Changing a nanobody against the UPF0250 protein C8D91_1698

The target, UPF0250 protein C8D91_1698 from Pseudomonadota: MIEMTDDIKEPNGFEFPCEYPVKAMGPNTDEFVKKITELVRQHAPEVSSNSVHSRVSSTGKYISVTVLVYAHSRNHLINIYQDLRADKEVVWTL

The starting binder, a nanobody: QVQLVESGGGVVQPGRSLRLSCAASGSISNIAVMGWYRQAPGKQRELVASIATSNDYTNYADSVKGRFTISRDNSKNTMYLQMNSLKPEDTAVYYCYAIKRRPGGSSGRPFSPYWGQGTQVTVSS

Predicted complex (target, then binder):
Amino acid sequence: MIEMTDDIKEPNGFEFPCEYPVKAMGPNTDEFVKKITELVRQHAPEVSSNSVHSRVSSTGKYISVTVLVYAHSRNHLINIYQDLRADKEVVWTL
Amino acid sequence: QVQLVESGGGVVQPGRSLRLSCAASGSISNIAVMGWYRQAPGKQRELVASIATSNDYTNYADSVKGRFTISRDNSKNTMYLQMNSLKPEDTAVYYCYAIKRRPGGSSGRPFSPYWGQGTQVTVSS
């Protein structure tokens, strides 16, 4: 399974806390969307349905799930992405 | 619409303890996360600790793990930071913060952050 990177890229002067769009792609199923949302919520309990949106790939086989979080720190994001990348259904993270 | 008031800062010798308090008032429903940031002169603001209001899930910066403890008293709408084994590198202004979850379905701004004015902690001999 290939993920984008272990590192969270920080632009010049990136400051926490901030709103950050966490993205994961995998099978186009409702179960996948729910699973990604719950994986993120374990680290970001402020997440609700208002924080989540998704976009289906051009072929319809994959879905990109975006969960907007209020990130506390770089380590906070690293921990979220570690859990996402450990999931066997996640094809790609951004 | 949310006011956060910090207290408990001061000057202490290395190895000693301080306890910071943050009292929340106003429209405090839907606060999802509370916590502490600190900023030393010339440095970037960094997370110290946070706590989720629904299940008390906590996060700590690596530099404070095992020394600092965050907690809440729901009956007083107050959050605490117990700071043990203080070191000179803990010297900073400490800011209480809170995140409210906004109602409604929007891709815009699902969260509202609130900050206290800060309290100085100085650790020196």

The site spans a target helix carrying Glu38, Arg41 and Gln42, a loop with Pro45 and Glu46, and strands bearing Glu19, Leu68 and Tyr70. At the start, the binder's CDR3 loop covers those strands and Glu46, while its framework meets target Pro17 and His72. Numbering is sequential along each chain and follows no antibody scheme.

Nothing here is measured; all structures and effects on binding are computed predictions. Each variant changes the incumbent, the best binder so far, and is compared with it.

1. Binder Ser54 and Pro103 only graze target Pro45 and Asn50, respectively. After Ser54Gly/Pro103Thr, does the binder bind more or less avidly? Apparently neither; predicted binding is about the same, and the starting design stays. Neither new residue keeps a steady contact, which suggests that the original touches contribute little.

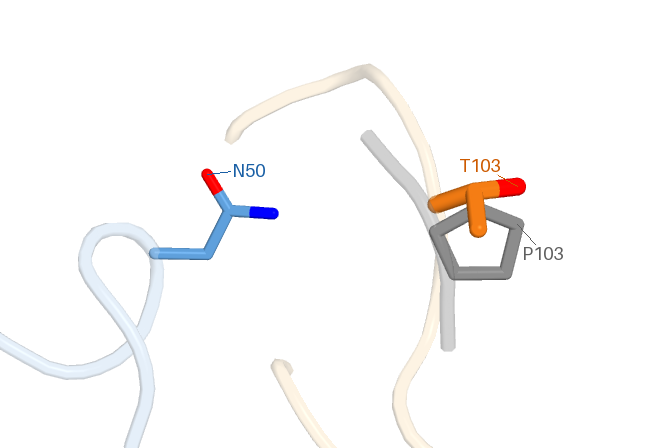
Pro103Thr beside target Asn50, with the old side chain gray, the new one orange and the target's residues blue. Only one of the repeated predictions is pictured each time, with dashes for its possible hydrogen bonds; the text goes by what most predictions agree on, which may be fewer bonds.

2. Binder Arg109 brushes target Glu19. Does Arg109Asn compromise binding? Yes, predicted binding suffers, and the change is dropped. The model cannot place this variant with confidence. Losing a positive charge near the glutamate may matter, since charges can attract without close contact.

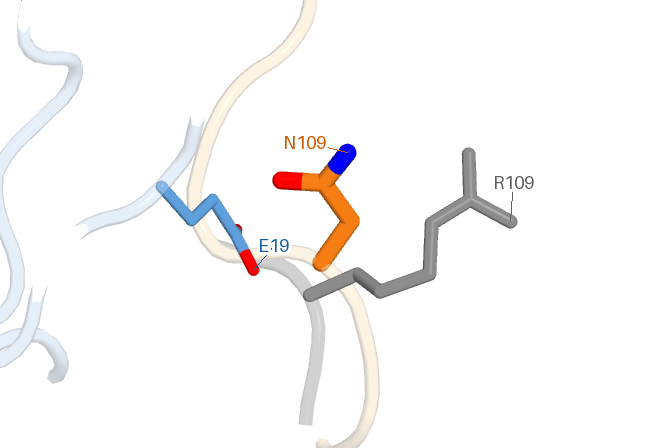
Arg109Asn beside target Glu19.

3. Binder Ala32 and Arg101 rest against target Glu46, with the arginine hydrogen bonding to the backbone there and at Pro45; binder Pro103 skims target Asn50. Does Ala32Tyr/Arg101Glu/Pro103Gln weaken or strengthen the association? It weakens it in the prediction, and the incumbent stays. No reliable pose emerges. A negative charge beside target Glu46 is a plausible cause, though the bulky tyrosine could also interfere.

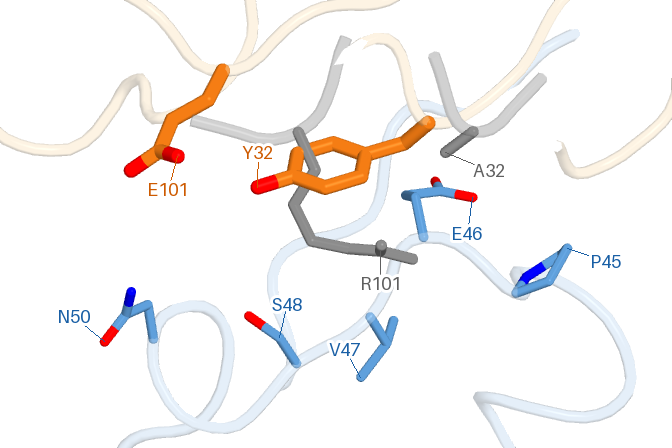
Arg101Glu and Ala32Tyr with target Pro45, Glu46, Val47, Ser48 and Asn50.

4. Binder Tyr57 lightly touches target Gln42 and His43, while binder Gly105 and Gly108 graze target Asn50 and Leu68. After Tyr57Arg/Gly105Arg/Gly108Pro, is binding more or less avid? Neither, the model suggests, so the changes are not kept. In a shifted pose, Arg57 forms a salt bridge with target Glu38 and bonds to the backbone of target Arg41. Pro108 meets target Ser51, Val52 and Leu68, and Arg105 finds no steady partner. Losses elsewhere, including binder Tyr37's bond to target His72, may cancel these gains.

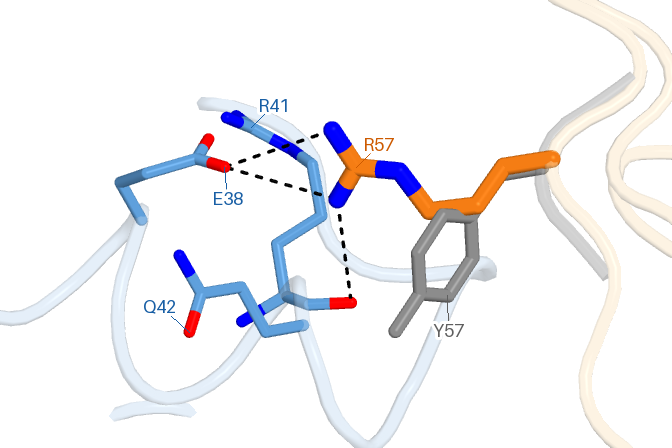
Tyr57Arg with target Glu38, Arg41 and Gln42, the old binder laid onto the new pose.

5. Binder Ala52 sits against target Pro45, Pro110 against target Leu68, and Phe111 among target Glu19, Glu46, Leu68, Val69 and Tyr70. Does Ala52Gly/Pro110Leu/Phe111Tyr compromise binding? It doesn't; predicted binding strengthens, and this becomes the incumbent. Tyr111 keeps the ring's contacts and adds hydrogen bonds to target Ser51 and the Leu68 backbone. Leu110 spreads over target Asn50, Ser51 and Leu68, and both new residues bond to target Glu19 through their backbones. Gly52 hardly reaches the target. The added bonds probably help, but no single change can be credited.

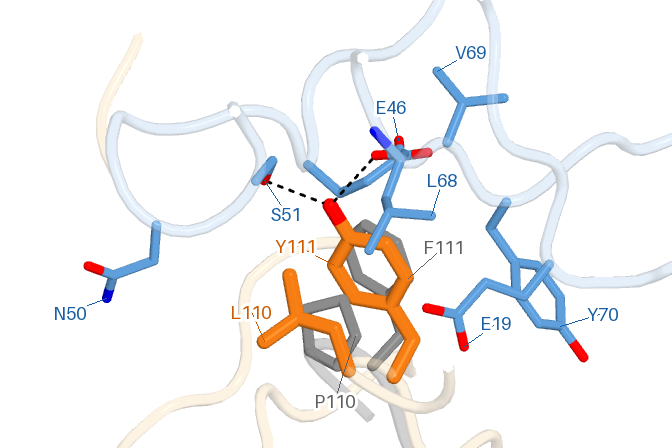
Phe111Tyr and Pro110Leu with target Glu19, Glu46, Asn50, Ser51 and Leu68 through Tyr70.

6. Binder Tyr57 now lies against target Gln42 and Pro45. Does Tyr57Thr weaken or strengthen the association? It weakens it greatly in the model, and is discarded. No dependable pose remains. A short, branched threonine probably cannot reach the target helix as tyrosine or arginine can.

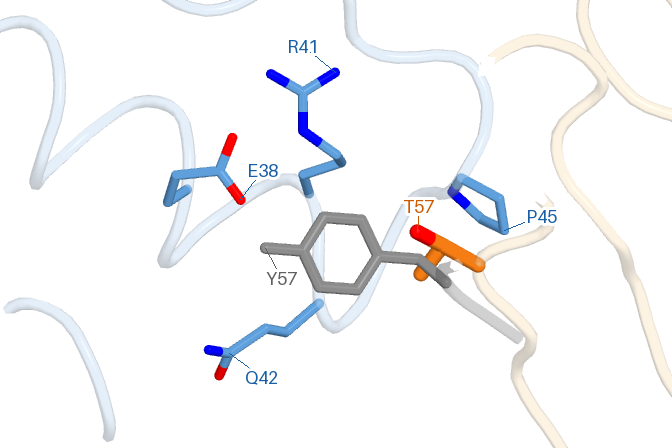
Tyr57Thr with target Glu38, Arg41, Gln42 and Pro45.

7. Binder Arg101 hydrogen bonds to target Ser48 and the Glu46 backbone, while binder Gly108 has no steady partner. After Arg101Gln/Gly108His, does the binder bind more or less avidly? Far less avidly, by prediction, so the incumbent stands. The variant's placement is uncertain. Glutamine lacks arginine's reach and charge, which may explain the loss, but replacing a flexible glycine could also disturb CDR3.

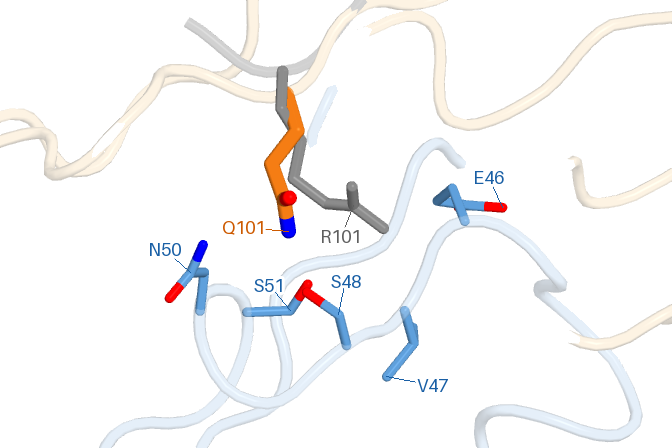
Arg101Gln with target Glu46, Val47, Ser48, Asn50 and Ser51, the variant laid onto the earlier pose.

8. Binder Ser50 makes no lasting contact with the target. Does Ser50Thr compromise binding? Yes, modelled binding is poorer, and serine stays. Thr50 reaches target His72, but binder Tyr111 loses its hold on target Glu19 and bonds to target Tyr70 instead. The new contact seems to come at the cost of how CDR3 sits.

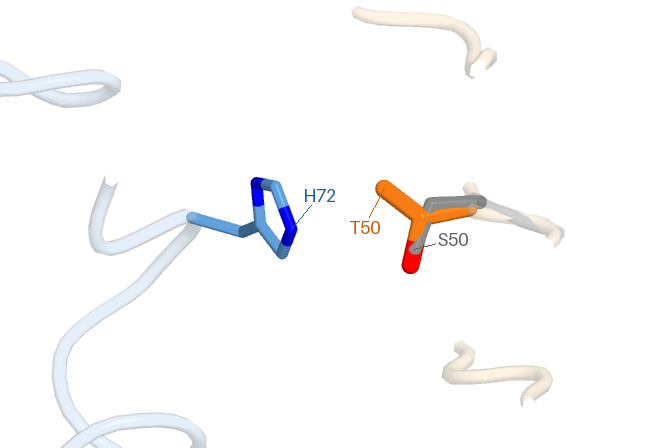
Ser50Thr with target His72, the old binder laid onto the new pose.

9. Binder Tyr97 leans on target His72 and hydrogen bonds to it, while binder Ser107 has no stable contact. Does Tyr97Phe/Ser107Pro weaken or strengthen the association? It strengthens it greatly in the prediction, giving a new incumbent. The pose shifts, with Phe97 still against target His72 and Pro107 settling onto target Ser51, Val52, His53 and Leu68. Proline may both stiffen the loop and add nonpolar contact, though its share cannot be separated from that of the lost hydroxyl.

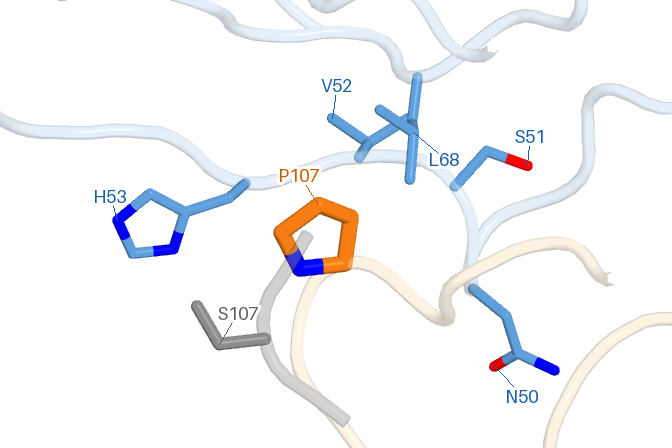
Ser107Pro with target Asn50 through His53 and Leu68, the old binder laid onto the new pose.

10. Binder Tyr57 now bonds to target Glu38 and lies along target Arg41, Gln42 and Pro45. Binder Leu110 meets target Glu19, Val69 and Tyr70, the last also brushed by binder Ser112. After Tyr57Ala/Leu110Asn/Ser112Arg, is binding more or less avid? Less avid, the model indicates, and the variant is dropped. In an altered pose, Ala57 and Arg112 hold nothing steadily; Asn110 keeps the backbone bond to target Glu19 but leaves target Val69 and Tyr70. Reduced packing in two places is the likely cost.

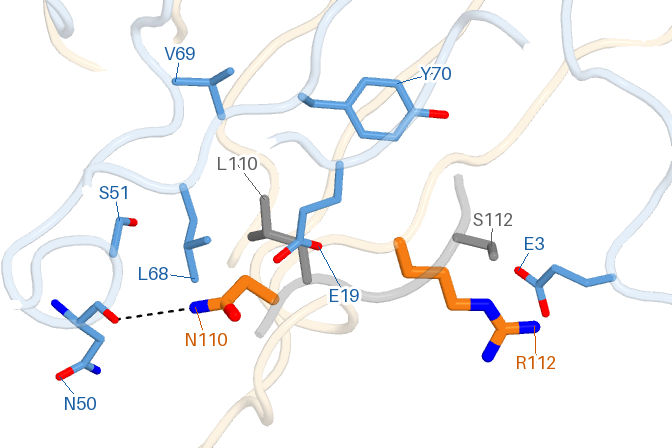
Leu110Asn and Ser112Arg with target residues including Glu19, Leu68, Val69 and Tyr70.

11. Binder Val33 rests against target Glu46. Does Val33Ala compromise binding? No, predicted binding is intact, though with no clear gain valine stays. Alanine touches the same glutamate, while binder Arg101 trades its bond to target Ser51 for one to target Ser48. Valine's extra bulk appears dispensable.

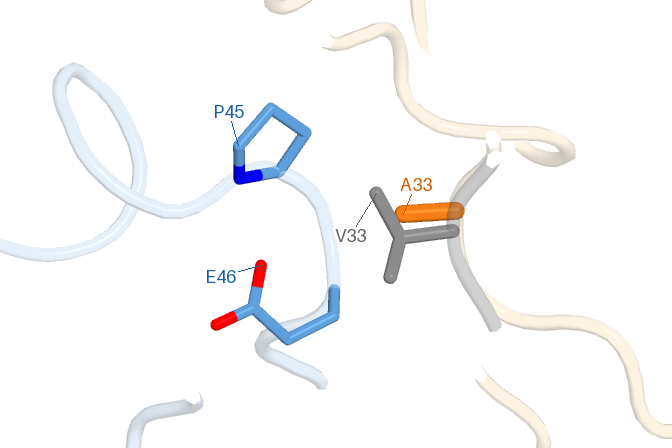
Val33Ala with target Pro45 and Glu46.

12. Binder Tyr57 spans target Glu38, Arg41, Gln42 and Pro45. Does Tyr57His weaken or strengthen the association? It weakens the computed association, so tyrosine is retained. Histidine still meets target Arg41 and Pro45 but loses target Gln42 and the hydrogen bond to Glu38. A ring alone seems insufficient without the length to reach along the helix.

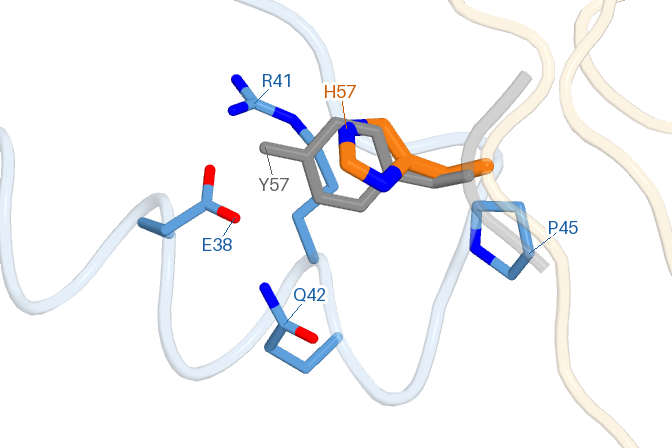
Tyr57His with target Glu38, Arg41, Gln42 and Pro45.

13. Binder Ala32 contacts target Glu46, binder Asn55 skims target Arg41 and Pro45, and binder Gly104 has no regular partner. After Ala32Leu/Asn55Gly/Gly104Pro, does the binder bind more or less avidly? Much less avidly, as modelled, and none is kept. Of the new residues only Leu32 holds the target, still at Glu46, but the pose moves and binder Arg101 loses its bonds to target Glu46 and Ser51. Crowding by leucine or a loop constrained by proline could be responsible.

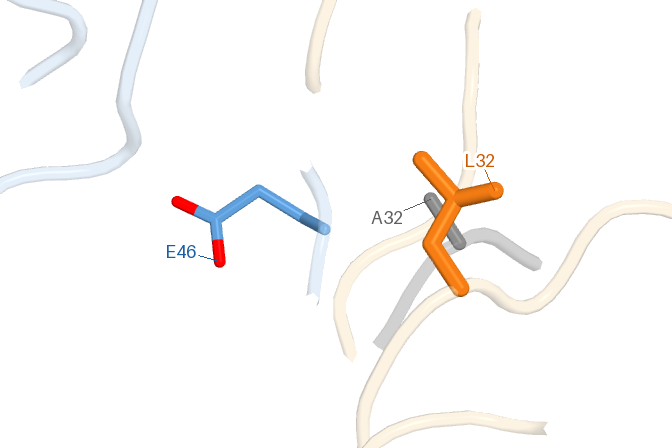
Ala32Leu beside target Glu46.

14. Binder Tyr57 holds the target helix, Phe97 meets target His72, and Pro107 covers target Ser51 through His53 and Leu68. Does Tyr57Ser/Phe97Tyr/Pro107Ser compromise binding? Yes, severely in the prediction, and the incumbent remains. No trustworthy pose is found. The changes undo variant 9 and shorten residue 57, and both probably contribute.

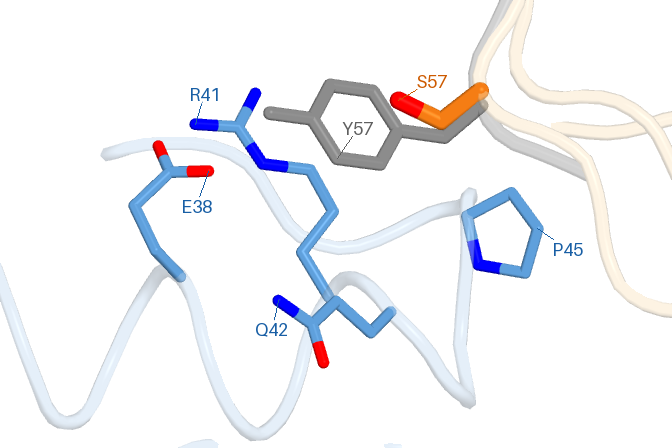
Tyr57Ser with target Glu38, Arg41, Gln42 and Pro45.

15. Binder Ser50 and Ile51 just reach target Pro45. Does Ser50Glu/Ile51Lys weaken or strengthen the association? It is predicted to weaken it sharply, and is set aside. The model settles on no clear pose. Charges may be hard to accommodate beside the nonpolar proline, and lysine could disturb the nanobody's core, toward which this isoleucine usually points.

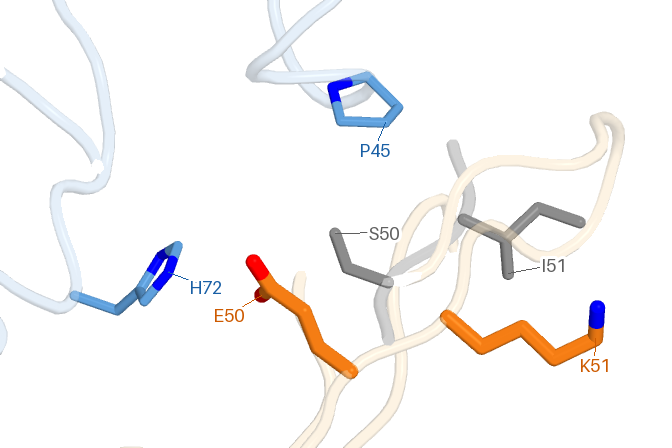
Ser50Glu and Ile51Lys with target Pro45 and His72.

16. Binder Ile99 lies against target Tyr70. After Ile99Leu, does the binder bind more or less avidly? More avidly, the model predicts, and this becomes the incumbent. Leu99 touches both target Tyr70 and Glu46, and as the pose adjusts, binder Phe97 also reaches that tyrosine. Moving the branch point outward apparently gives a better fit at the same size.

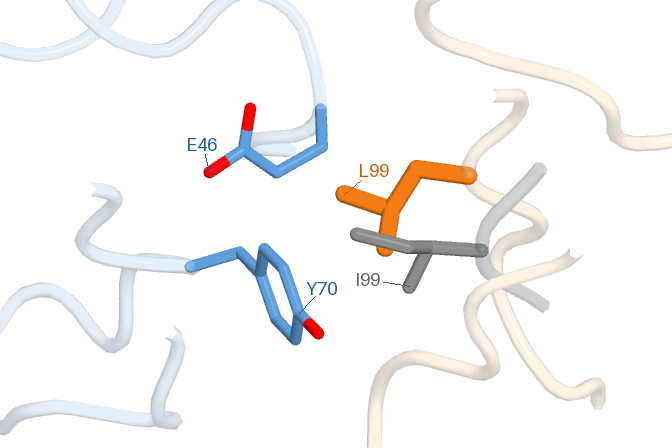
Ile99Leu with target Glu46 and Tyr70.

17. Binder Leu99 and Pro113 both contact target Tyr70, and the leucine also meets target Glu46. Does Leu99Ile/Pro113Leu compromise binding? Yes, predicted binding falls steeply, and the incumbent is kept. Ile99 loses target Glu46, Leu113 adds target Pro17, and the shifted pose rearranges binder Tyr37's hold on target His72. Reversing variant 16 probably explains part of the loss, and giving up proline's rigidity may add to it.

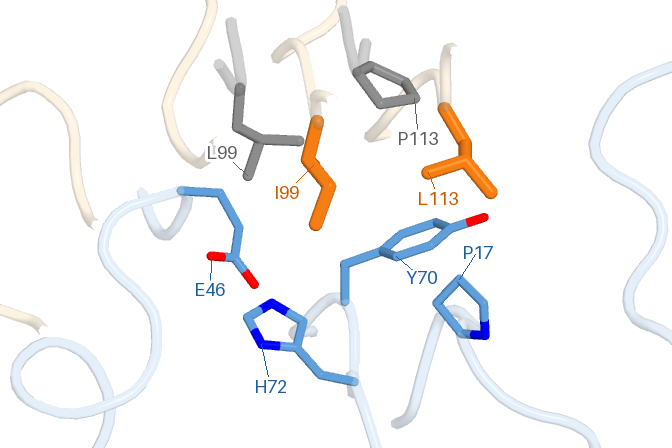
Leu99Ile and Pro113Leu with target Pro17, Glu46, Tyr70 and His72.

The best design overall is variant 16, which carries Ala52Gly/Tyr97Phe/Ile99Leu/Ser107Pro/Pro110Leu/Phe111Tyr. Its interface is confidently modelled, and it is predicted to bind far better than the start.

Its sequence: QVQLVESGGGVVQPGRSLRLSCAASGSISNIAVMGWYRQAPGKQRELVASIGTSNDYTNYADSVKGRFTISRDNSKNTMYLQMNSLKPEDTAVYYCFALKRRPGGSPGRLYSPYWGQGTQVTVSS

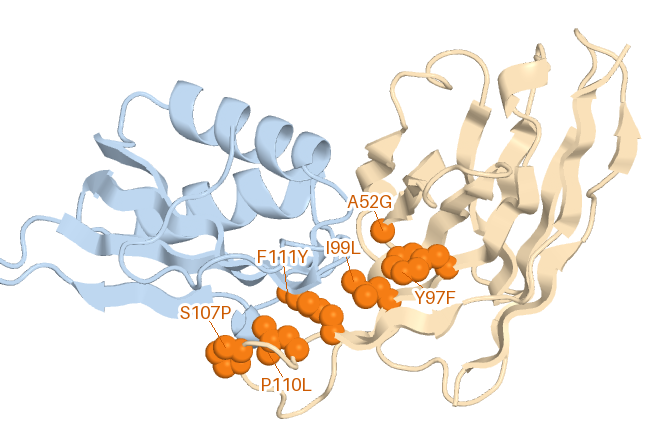
The final complex, with the target pale blue, the binder pale orange and side chains that differ from the start as orange spheres.

What does this target want from a binder? The predictions favor a CDR3 that lays nonpolar side chains over the target's strands: Phe97, Leu99 and Pro113 around target Tyr70, and Pro107 and Leu110 on target Leu68. Binder Tyr111 touches both and adds hydrogen bonds, while the loop's backbone bonds to target Glu19. Of the adopted changes, only Ile99Leu is tested alone; the others are supported as groups.

Around that center, the predictions favor a long, hydrogen bonding Tyr57 reaching target Glu38, Arg101 at the backbone of target Glu46, and framework Tyr37 and Leu47 left against target His72. They disfavor shortening binder residue 57, enlarging Ser50 and replacing Arg109 with asparagine. Less certainly, since these changes come in combinations, they also argue against replacing Arg101 or Pro113, adding bulk at position 32 or putting a charge at 51.